# Side-chain edits in a nanobody directed at the repressor ComR

The target is the HTH-type transcriptional repressor ComR from Pseudovibrio.

Target sequence: MHVETISPDIEAMLEASVKMFWKRGYESTSLDDVVDAMGVPHEFVEGAFSNKEELYAAATRWYLQNYGRRLLSGFAMHSNCCDAIRVALYECIDVLCDKTESDGCLLSSGLLEISTQDSILTREITDLRNTMVVAITRKLTDCKESLKTGTDIETLARFYAATLQGLASQCKDGAKKEQLYRVVDMSMKVLDSYRIN

Starting nanobody, numbered sequentially along the chain: QVQLQESGGGLVQAGGSLRLSCAASGNISKYSPMGWYRQAPGKEREFVAAIVGPEYIIYADSVKGRFTISRDNAKNTVYLQMNSLKPEDTAVYYCASGGYLYWGQGTQVTVSS

Computed backbone of the complex, before any changes:
Amino acid sequence: MHVETISPDIEAMLEASVKMFWKRGYESTSLDDVVDAMGVPHEFVEGAFSNKEELYAAATRWYLQNYGRRLLSGFAMHSNCCDAIRVALYECIDVLCDKTESDGCLLSSGLLEISTQDSILTREITDLRNTMVVAITRKLTDCKESLKTGTDIETLARFYAATLQGLASQCKDGAKKEQLYRVVDMSMKVLDSYRIN
Amino acid sequence: QVQLQESGGGLVQAGGSLRLSCAASGNISKYSPMGWYRQAPGKEREFVAAIVGPEYIIYADSVKGRFTISRDNAKNTVYLQMNSLKPEDTAVYYCASGGYLYWGQGTQVTVSS
Repeated sequence: MHVETISPDIEAMLEASVKMFWKRGYESTSLDDVVDAMGVPHEFVEGAFSNKEELYAAATRWYLQNYGRRLLSGFAMHSNCCDAIRVALYECIDVLCDKTESDGCLLSSGLLEISTQDSILTREITDLRNTMVVAITRKLTDCKESLKTGTDIETLARFYAATLQGLASQCKDGAKKEQLYRVVDMSMKVLDSYRIN
Repeated sequence: QVQLQESGGGLVQAGGSLRLSCAASGNISKYSPMGWYRQAPGKEREFVAAIVGPEYIIYADSVKGRFTISRDNAKNTVYLQMNSLKPEDTAVYYCASGGYLYWGQGTQVTVSS
């Protein structure tokens, strides 16, 4: 559910692993590749994780908890739902399009293209995406008094979740941050049209 | 990674002014959301002001008209000009970025009556 305290050595390994798996792909990355990239004894990696699948799942879970939390962290700090959603989407662009980090939103990018239907990773990503729709729905519901009567909150929440996924995909394809910020600004006109004030 | 350092806090008489600075280093763009938050003793941290992208600025209702946030992208610095200060503005002021994952260490603002 939430990340337990992880030693700095294991955290560094998980971060390096995430970057490698996403850059090269799961199939093209071996445990030995991760060992070589970290410069640690093979026994250290095998002592922490039994196999590539276990390492991959742990690294992905760590990433989702660390960076997914960032995507949603602004909601509690802003009572105005337009401000909350705008800040969250801008921040997602910063994280997803950071060229010096190989980071991407795991929910919205290349791992969605994993073909296995029942992999543990596919289910965890699906659960996280559903959690994001729920979180946006909750925030809009909390702001209901500032929205027009009869506003379809669930559809708005899915619209912004879909927008976030599209931003992640375009970041992966090399779109510039500045253009994606303007897409966010355009998307905010939709929510503004449902506001009372 | 982003590192944030606040400066400019101090003691000031009610009605006076202070200007806070937040110097950012690391991987940050001119469009990155940056903001100011404050925490008085025994209270939860609360939002003060933020710049989101080049032109979108957000203020808490309690500071509208008195505080002005601005950004100097050449210096990677965000400013909070605080005018008409009140004793209620006494708090530690924090700079934040990265969806509140990156926080400065805070600067004390004390407004005496």

The structures and effects on binding described here are computational predictions, plausible but never measured.

## The CDR loops and the helical face around the target's Tyr90

The first mutant changes proline 33 to aspartate in CDR1 and valine 52 to phenylalanine in CDR2. It ranks level with the starting design, which remains the template. Pro33 rests against the target's Tyr90, whereas Asp33 brings a negative charge near the target's Glu91 and Asp94. Phe52 keeps the valine's contact with Tyr90 and exchanges the target's Arg86 for His78 and Val87. Repulsion may cancel a gain in packing, but the two effects cannot be separated.

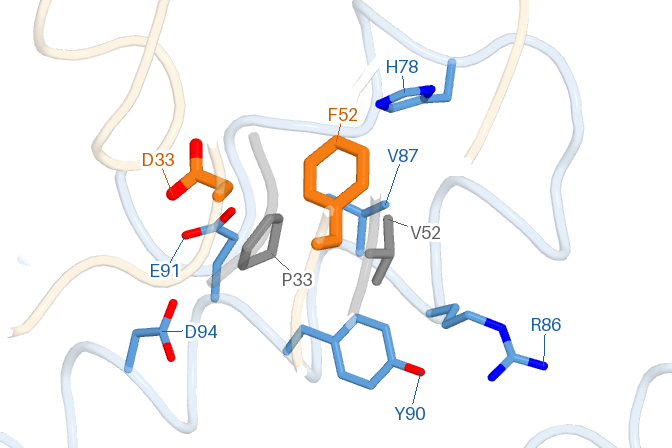
Valine 52 to phenylalanine and proline 33 to aspartate near the target's Tyr90, Glu91 and Asp94, with old side chains gray, new ones orange and target residues blue. Only one of the repeated predictions is pictured each time, with dashes for its possible hydrogen bonds; the description keeps to bonds found in a majority of the models.

Proline 33 to serine, combined with leucine 101 to arginine in CDR3, outperforms the template in silico and replaces it. Ser33 gives up the Tyr90 contact and only grazes the target's Asp94. Arg101 lies against the target's Arg70 as the leucine does, despite their like charges, and adds a salt bridge to the target's Glu91. That pairing is a plausible source of the gain, although neither edit is tested alone.

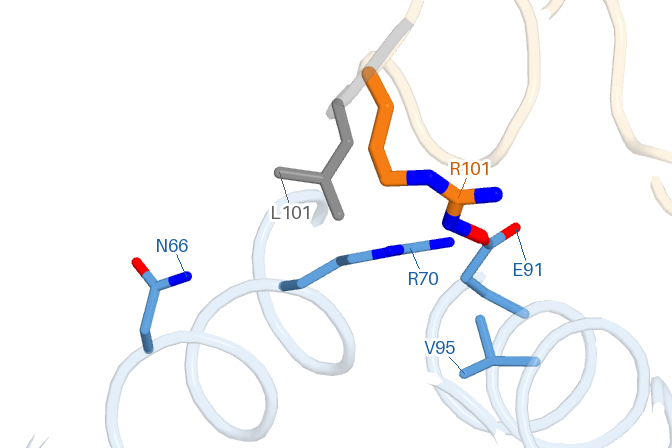
Leucine 101 to arginine, with the target's Arg70, Glu91 and Val95.

A mutant carrying isoleucine 58 to tyrosine in CDR2 and tyrosine 100 to phenylalanine in CDR3 scores far below the template and is discarded. In the template, Ile58 touches the target's His78 and Asp83, while Tyr100 covers the target's Gly74, Met77 and His78 and hydrogen-bonds to the histidine. The mutant cannot be placed reliably on the target, so extra bulk at 58 and the missing hydroxyl at 100 both remain possible causes.

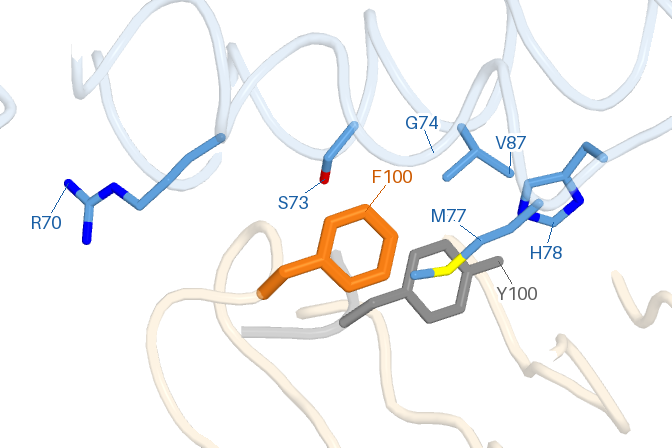
Tyrosine 100 to phenylalanine, with the target's Gly74, Met77 and His78.

## The CDR2 turn

Glycine 53 to isoleucine ranks far lower than the template and is not kept. Gly53 sits at the edge of contact with the target's Tyr90 and Tyr181, and the mutant yields no dependable binding geometry. A branched side chain may lack room here, or the turn may need the backbone freedom of glycine.

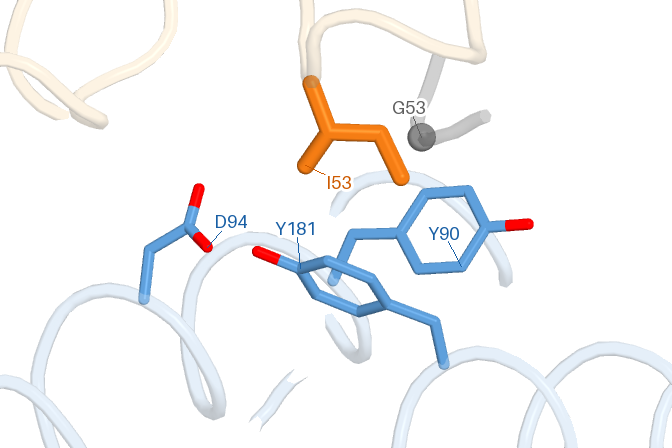
Glycine 53 to isoleucine, with the target's Tyr90, Asp94 and Tyr181.

At the neighbouring position, proline 54 to aspartate underperforms by a wide margin in silico, leaving the template unchanged. The proline ring leans on the same two target tyrosines, whereas the mutant's placement is uncertain. Aspartate presumably offers these aromatic rings a poor partner and removes the stiffness that proline gives the turn.

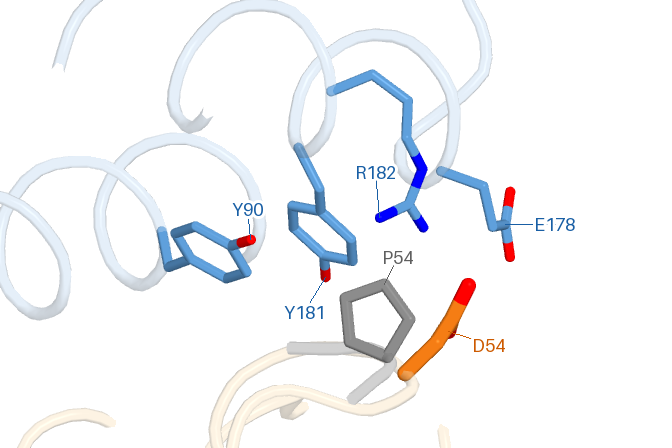
Proline 54 to aspartate, with the target's Tyr90, Glu178 and Tyr181.

## The flanks of the interface

With isoleucine 58 to alanine and arginine 101 to glutamate, the mutant scores below the template and is set aside. Ala58 loses the target's His78 and hardly reaches its Asp83. The binder's Glu101 forms a salt bridge with the target's Arg70 in place of the arginine's bridge to Glu91. Either the lost packing or an acid on this largely acidic face could be responsible.

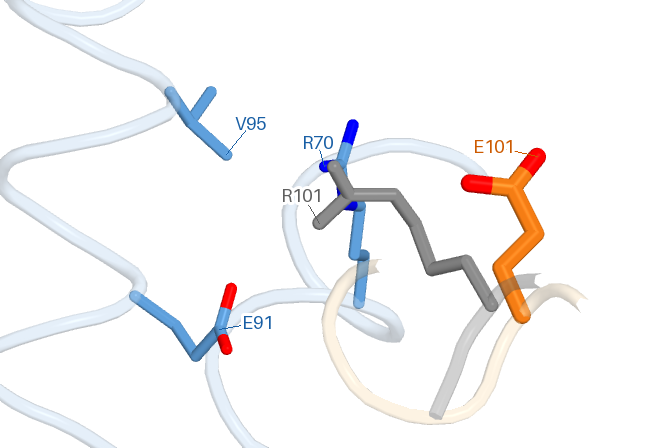
Arginine 101 to glutamate, with the target's Arg70, Glu91 and Val95.

In CDR1, tyrosine 31 to glycine with serine 32 to alanine leaves the ranking essentially unchanged, and the template stands. Tyr31 lies against the target's Glu178 and Tyr181, and Ser32 brushes its Asp94, but neither replacement holds a lasting contact. These side chains appear dispensable, perhaps because new contacts compensate, including a salt bridge from the binder's Arg101 to the target's Asp103.

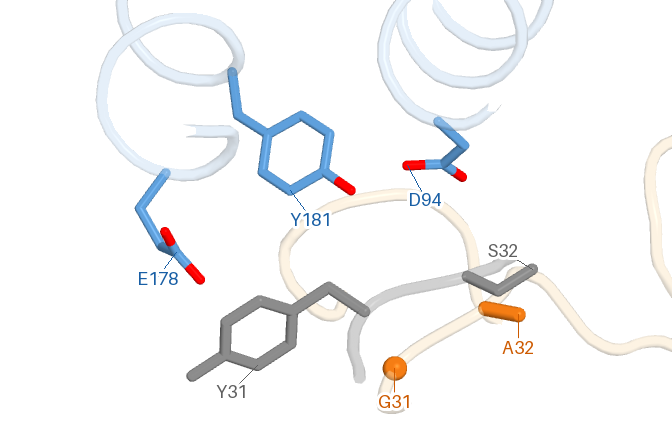
Tyrosine 31 to glycine and serine 32 to alanine, with the target's Asp94, Glu178 and Tyr181.

Tyrosine 56 to phenylalanine, in CDR2, ranks lower and is not adopted. The ring still meets the target's Arg86, but without a hydroxyl it cannot hydrogen-bond to the target's Asp83. The binder's Gly99, Tyr100 and Trp103 also lose contacts, suggesting that this bond helps steady the nanobody in its current orientation.

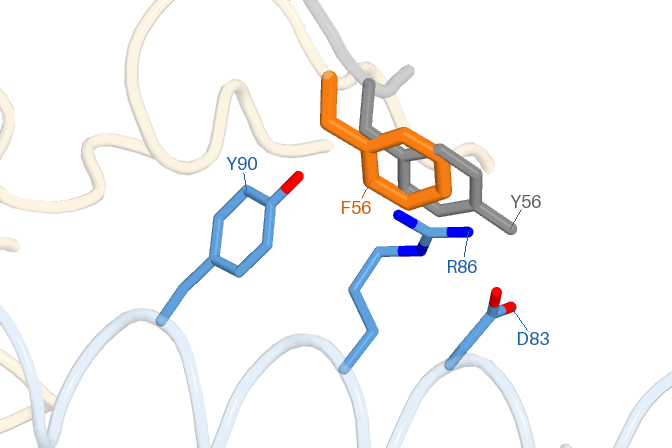
Tyrosine 56 to phenylalanine, with the target's Asp83, Arg86 and Tyr90.

## CDR3 and CDR2 on either side of the target's Tyr90

The CDR3 pair glycine 98 to phenylalanine and tyrosine 100 to threonine underperforms the template in silico and is dropped. Gly98 only skims the target's Glu91, while Phe98 settles against its Asp94. Thr100 keeps none of the tyrosine's contacts with the target's Gly74, Met77 and His78. Threonine may be too short to offer anything in exchange, though a nonpolar ring beside an acid could also contribute.

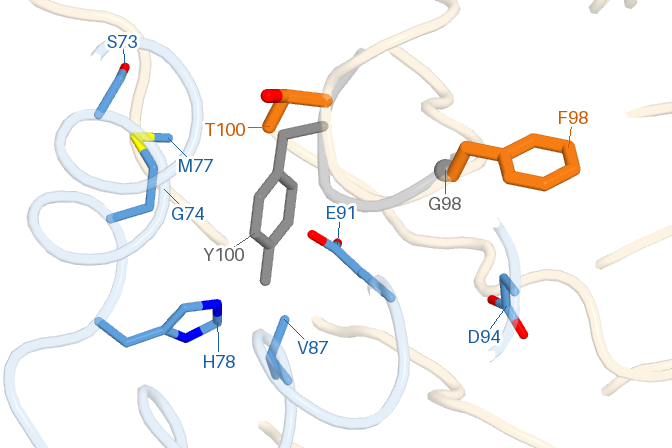
Tyrosine 100 to threonine and glycine 98 to phenylalanine, with the target's Met77, His78, Glu91 and Asp94.

Glycine 53 to leucine scores far below the template, which is retained. As with isoleucine, no trustworthy arrangement emerges to replace the glycine's close approach to the target's Tyr90 and Tyr181. Moving the branch point away from the backbone does not help, which points to bulk or the loss of glycine itself.

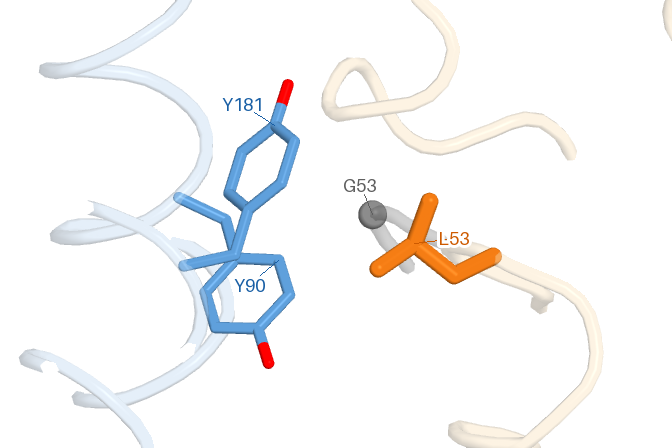
Glycine 53 to leucine, laid onto the template's pose, with the target's Tyr90 and Tyr181.

Tyrosine 100 to arginine scores above the template and takes its place. The tyrosine's contacts with the target's Gly74, Met77 and His78 give way to a salt bridge with Glu91, and the binder's Arg101 gains a bridge to the target's Asp103. Matching these acids seems to outweigh both the lost ring and the lost backbone hydrogen bonds from the binder's Gly99. Unlike phenylalanine or threonine, arginine can trade the old interactions for a charge pair.

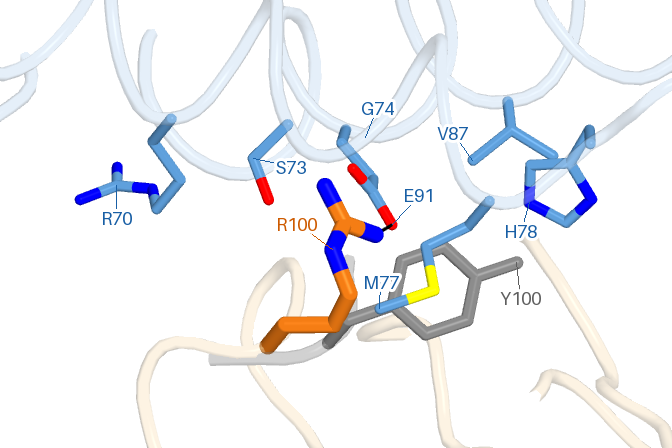
Tyrosine 100 to arginine, with the target's Arg70, Met77, His78 and Glu91.

Valine 52 to tyrosine ranks higher and becomes the template. Both residues contact the target's Val87 and Tyr90, but the tyrosine also reaches Tyr181, and the nanobody shifts on the surface. The binder's Phe47 gains a backbone-to-backbone hydrogen bond with the target's Met77, Pro54 moves from Tyr181 to the target's Glu178, and Tyr56 releases the target's Asp83. Broader aromatic packing probably contributes, along with the new seating. The earlier phenylalanine here came with Asp33, so it does not show whether the hydroxyl matters.

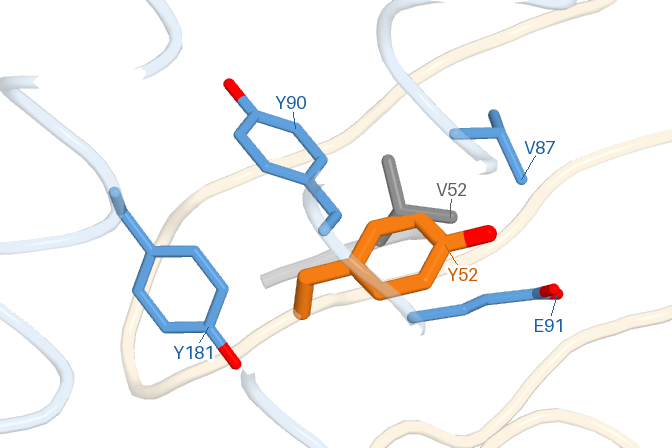
Valine 52 to tyrosine, with the target's Val87, Tyr90 and Tyr181.

Changing tyrosine 52 to serine gives a mutant that scores below the template, so the tyrosine stays. Ser52 touches only the target's Tyr90, losing Val87 and Tyr181. The binder's Phe47 loses its backbone bond and Tyr56 returns to the target's Asp83, partly undoing the shift. A hydroxyl without the ring appears insufficient.

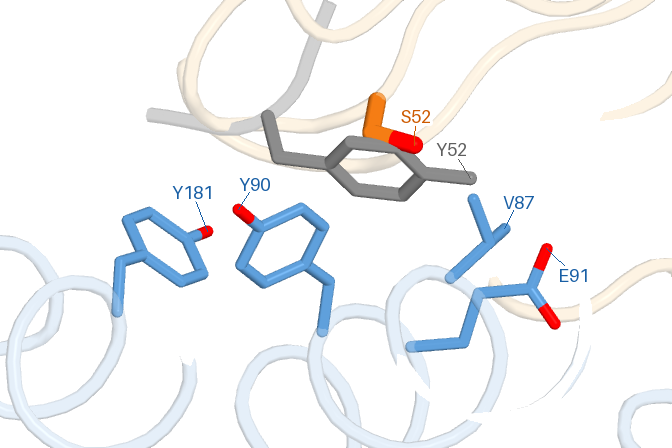
Tyrosine 52 to serine, with the target's Val87, Tyr90 and Tyr181.

## The outer stretches of CDR1 and CDR2

Isoleucine 28 to leucine, in CDR1, ranks alongside the template and is not carried forward. Neither isomer makes a persistent contact with the target, and a new hydrogen bond from the binder's Ser32 to the target's Asp94 brings no evident benefit.

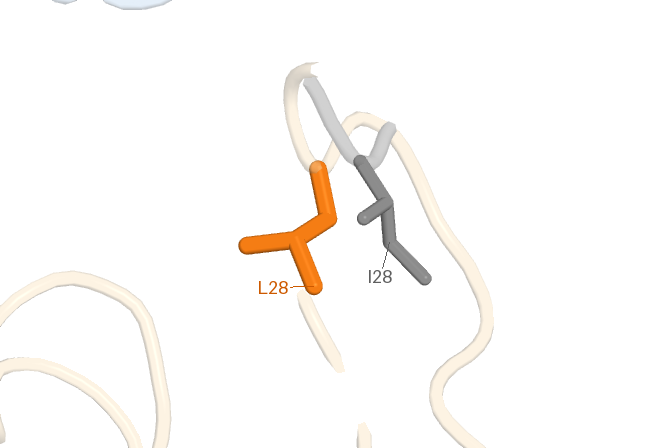
Isoleucine 28 to leucine, with no target residue near enough to be drawn.

Tyrosine 56 to methionine scores on a par with the template, which remains in place. Since the shift, Tyr56 lies against the target's Tyr90 and Tyr181, and methionine preserves both contacts while extending to Arg182. With the Asp83 bond already gone, the hydroxyl seems no longer to matter as it does in the phenylalanine mutant.

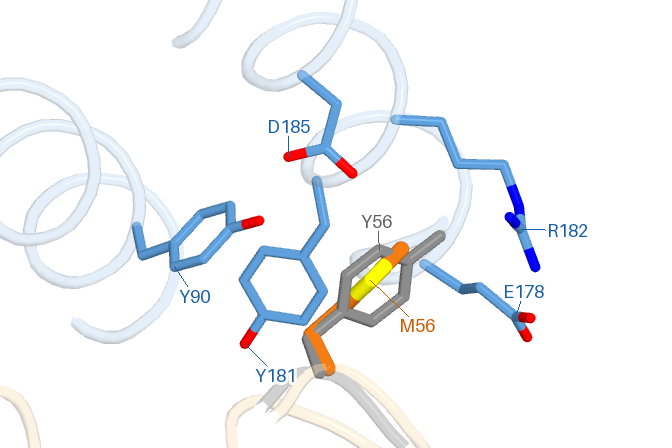
Tyrosine 56 to methionine, with the target's Tyr90, Tyr181 and Arg182.

Tyrosine 56 to serine also ties with the template and is not retained. The smaller residue keeps the target's Tyr90 but loses Tyr181, which instead hydrogen-bonds to the binder's Ser33. In this orientation, position 56 appears tolerant of both size and polarity.

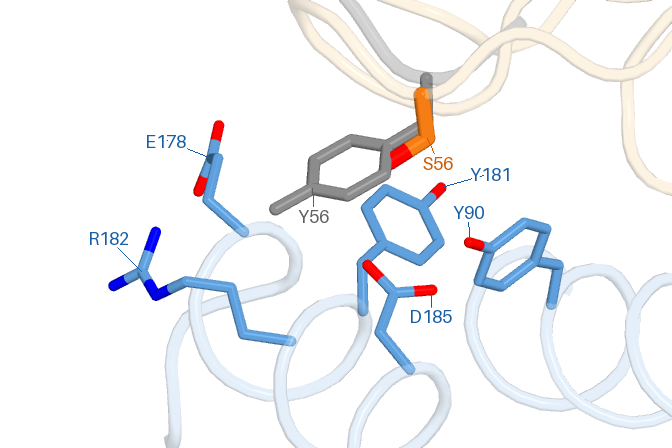
Tyrosine 56 to serine, with the target's Tyr90 and Tyr181.

Tyrosine 59 to histidine, in CDR2, ranks about the same as the template and does not displace it. Both rings make only marginal contact with the target's Asp83, so there is probably little to gain or lose.

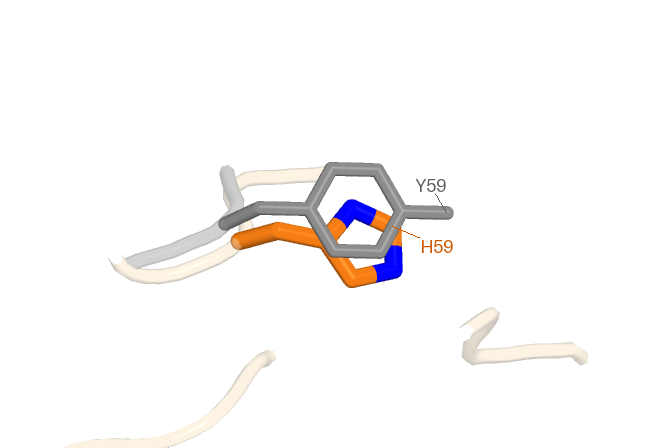
Tyrosine 59 to histidine, with no target residue close enough to be shown.

## The complex as a whole

The best design carries proline 33 to serine, valine 52 to tyrosine, tyrosine 100 to arginine and leucine 101 to arginine. It ranks far higher than the starting nanobody, and its interface is predicted with moderate confidence.

Final sequence: QVQLQESGGGLVQAGGSLRLSCAASGNISKYSSMGWYRQAPGKEREFVAAIYGPEYIIYADSVKGRFTISRDNAKNTVYLQMNSLKPEDTAVYYCASGGRRYWGQGTQVTVSS

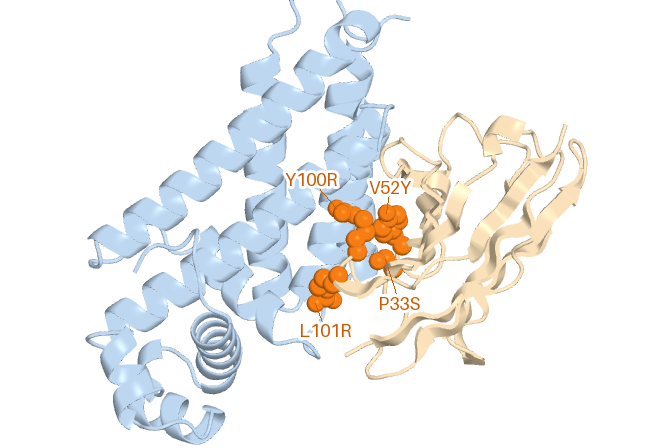
The final complex, with the target pale blue, the binder pale orange and side chains that differ from the start as orange spheres.

The predictions favor long, positively charged side chains in CDR3, facing the target's acids. In the final model, Arg100 pairs with the target's Glu91 and Arg101 with its Asp98 and Asp103, despite the nearby Arg70. They also favor a large aromatic residue at 52, where tyrosine spans the target's Val87, Tyr90 and Tyr181, followed by the original Gly53 and Pro54. Around this core, the binder's Ser33 hydrogen-bonds to the target's Asp94, Ile58 lies against its Asp83, Arg86 and Tyr90, and framework residues surround its Met77.

The models most clearly disfavor bulk at 53, aspartate at 54 and serine in place of Tyr52. Tyrosine or alanine at 58, phenylalanine at 98, phenylalanine or threonine at 100 and glutamate at 101 also warrant caution, although each is tested only in combination. Positions 28, 31, 32 and 59 accept the changes tried, while position 56 seems to need its hydroxyl only when the nanobody's orientation brings it to the target's Asp83.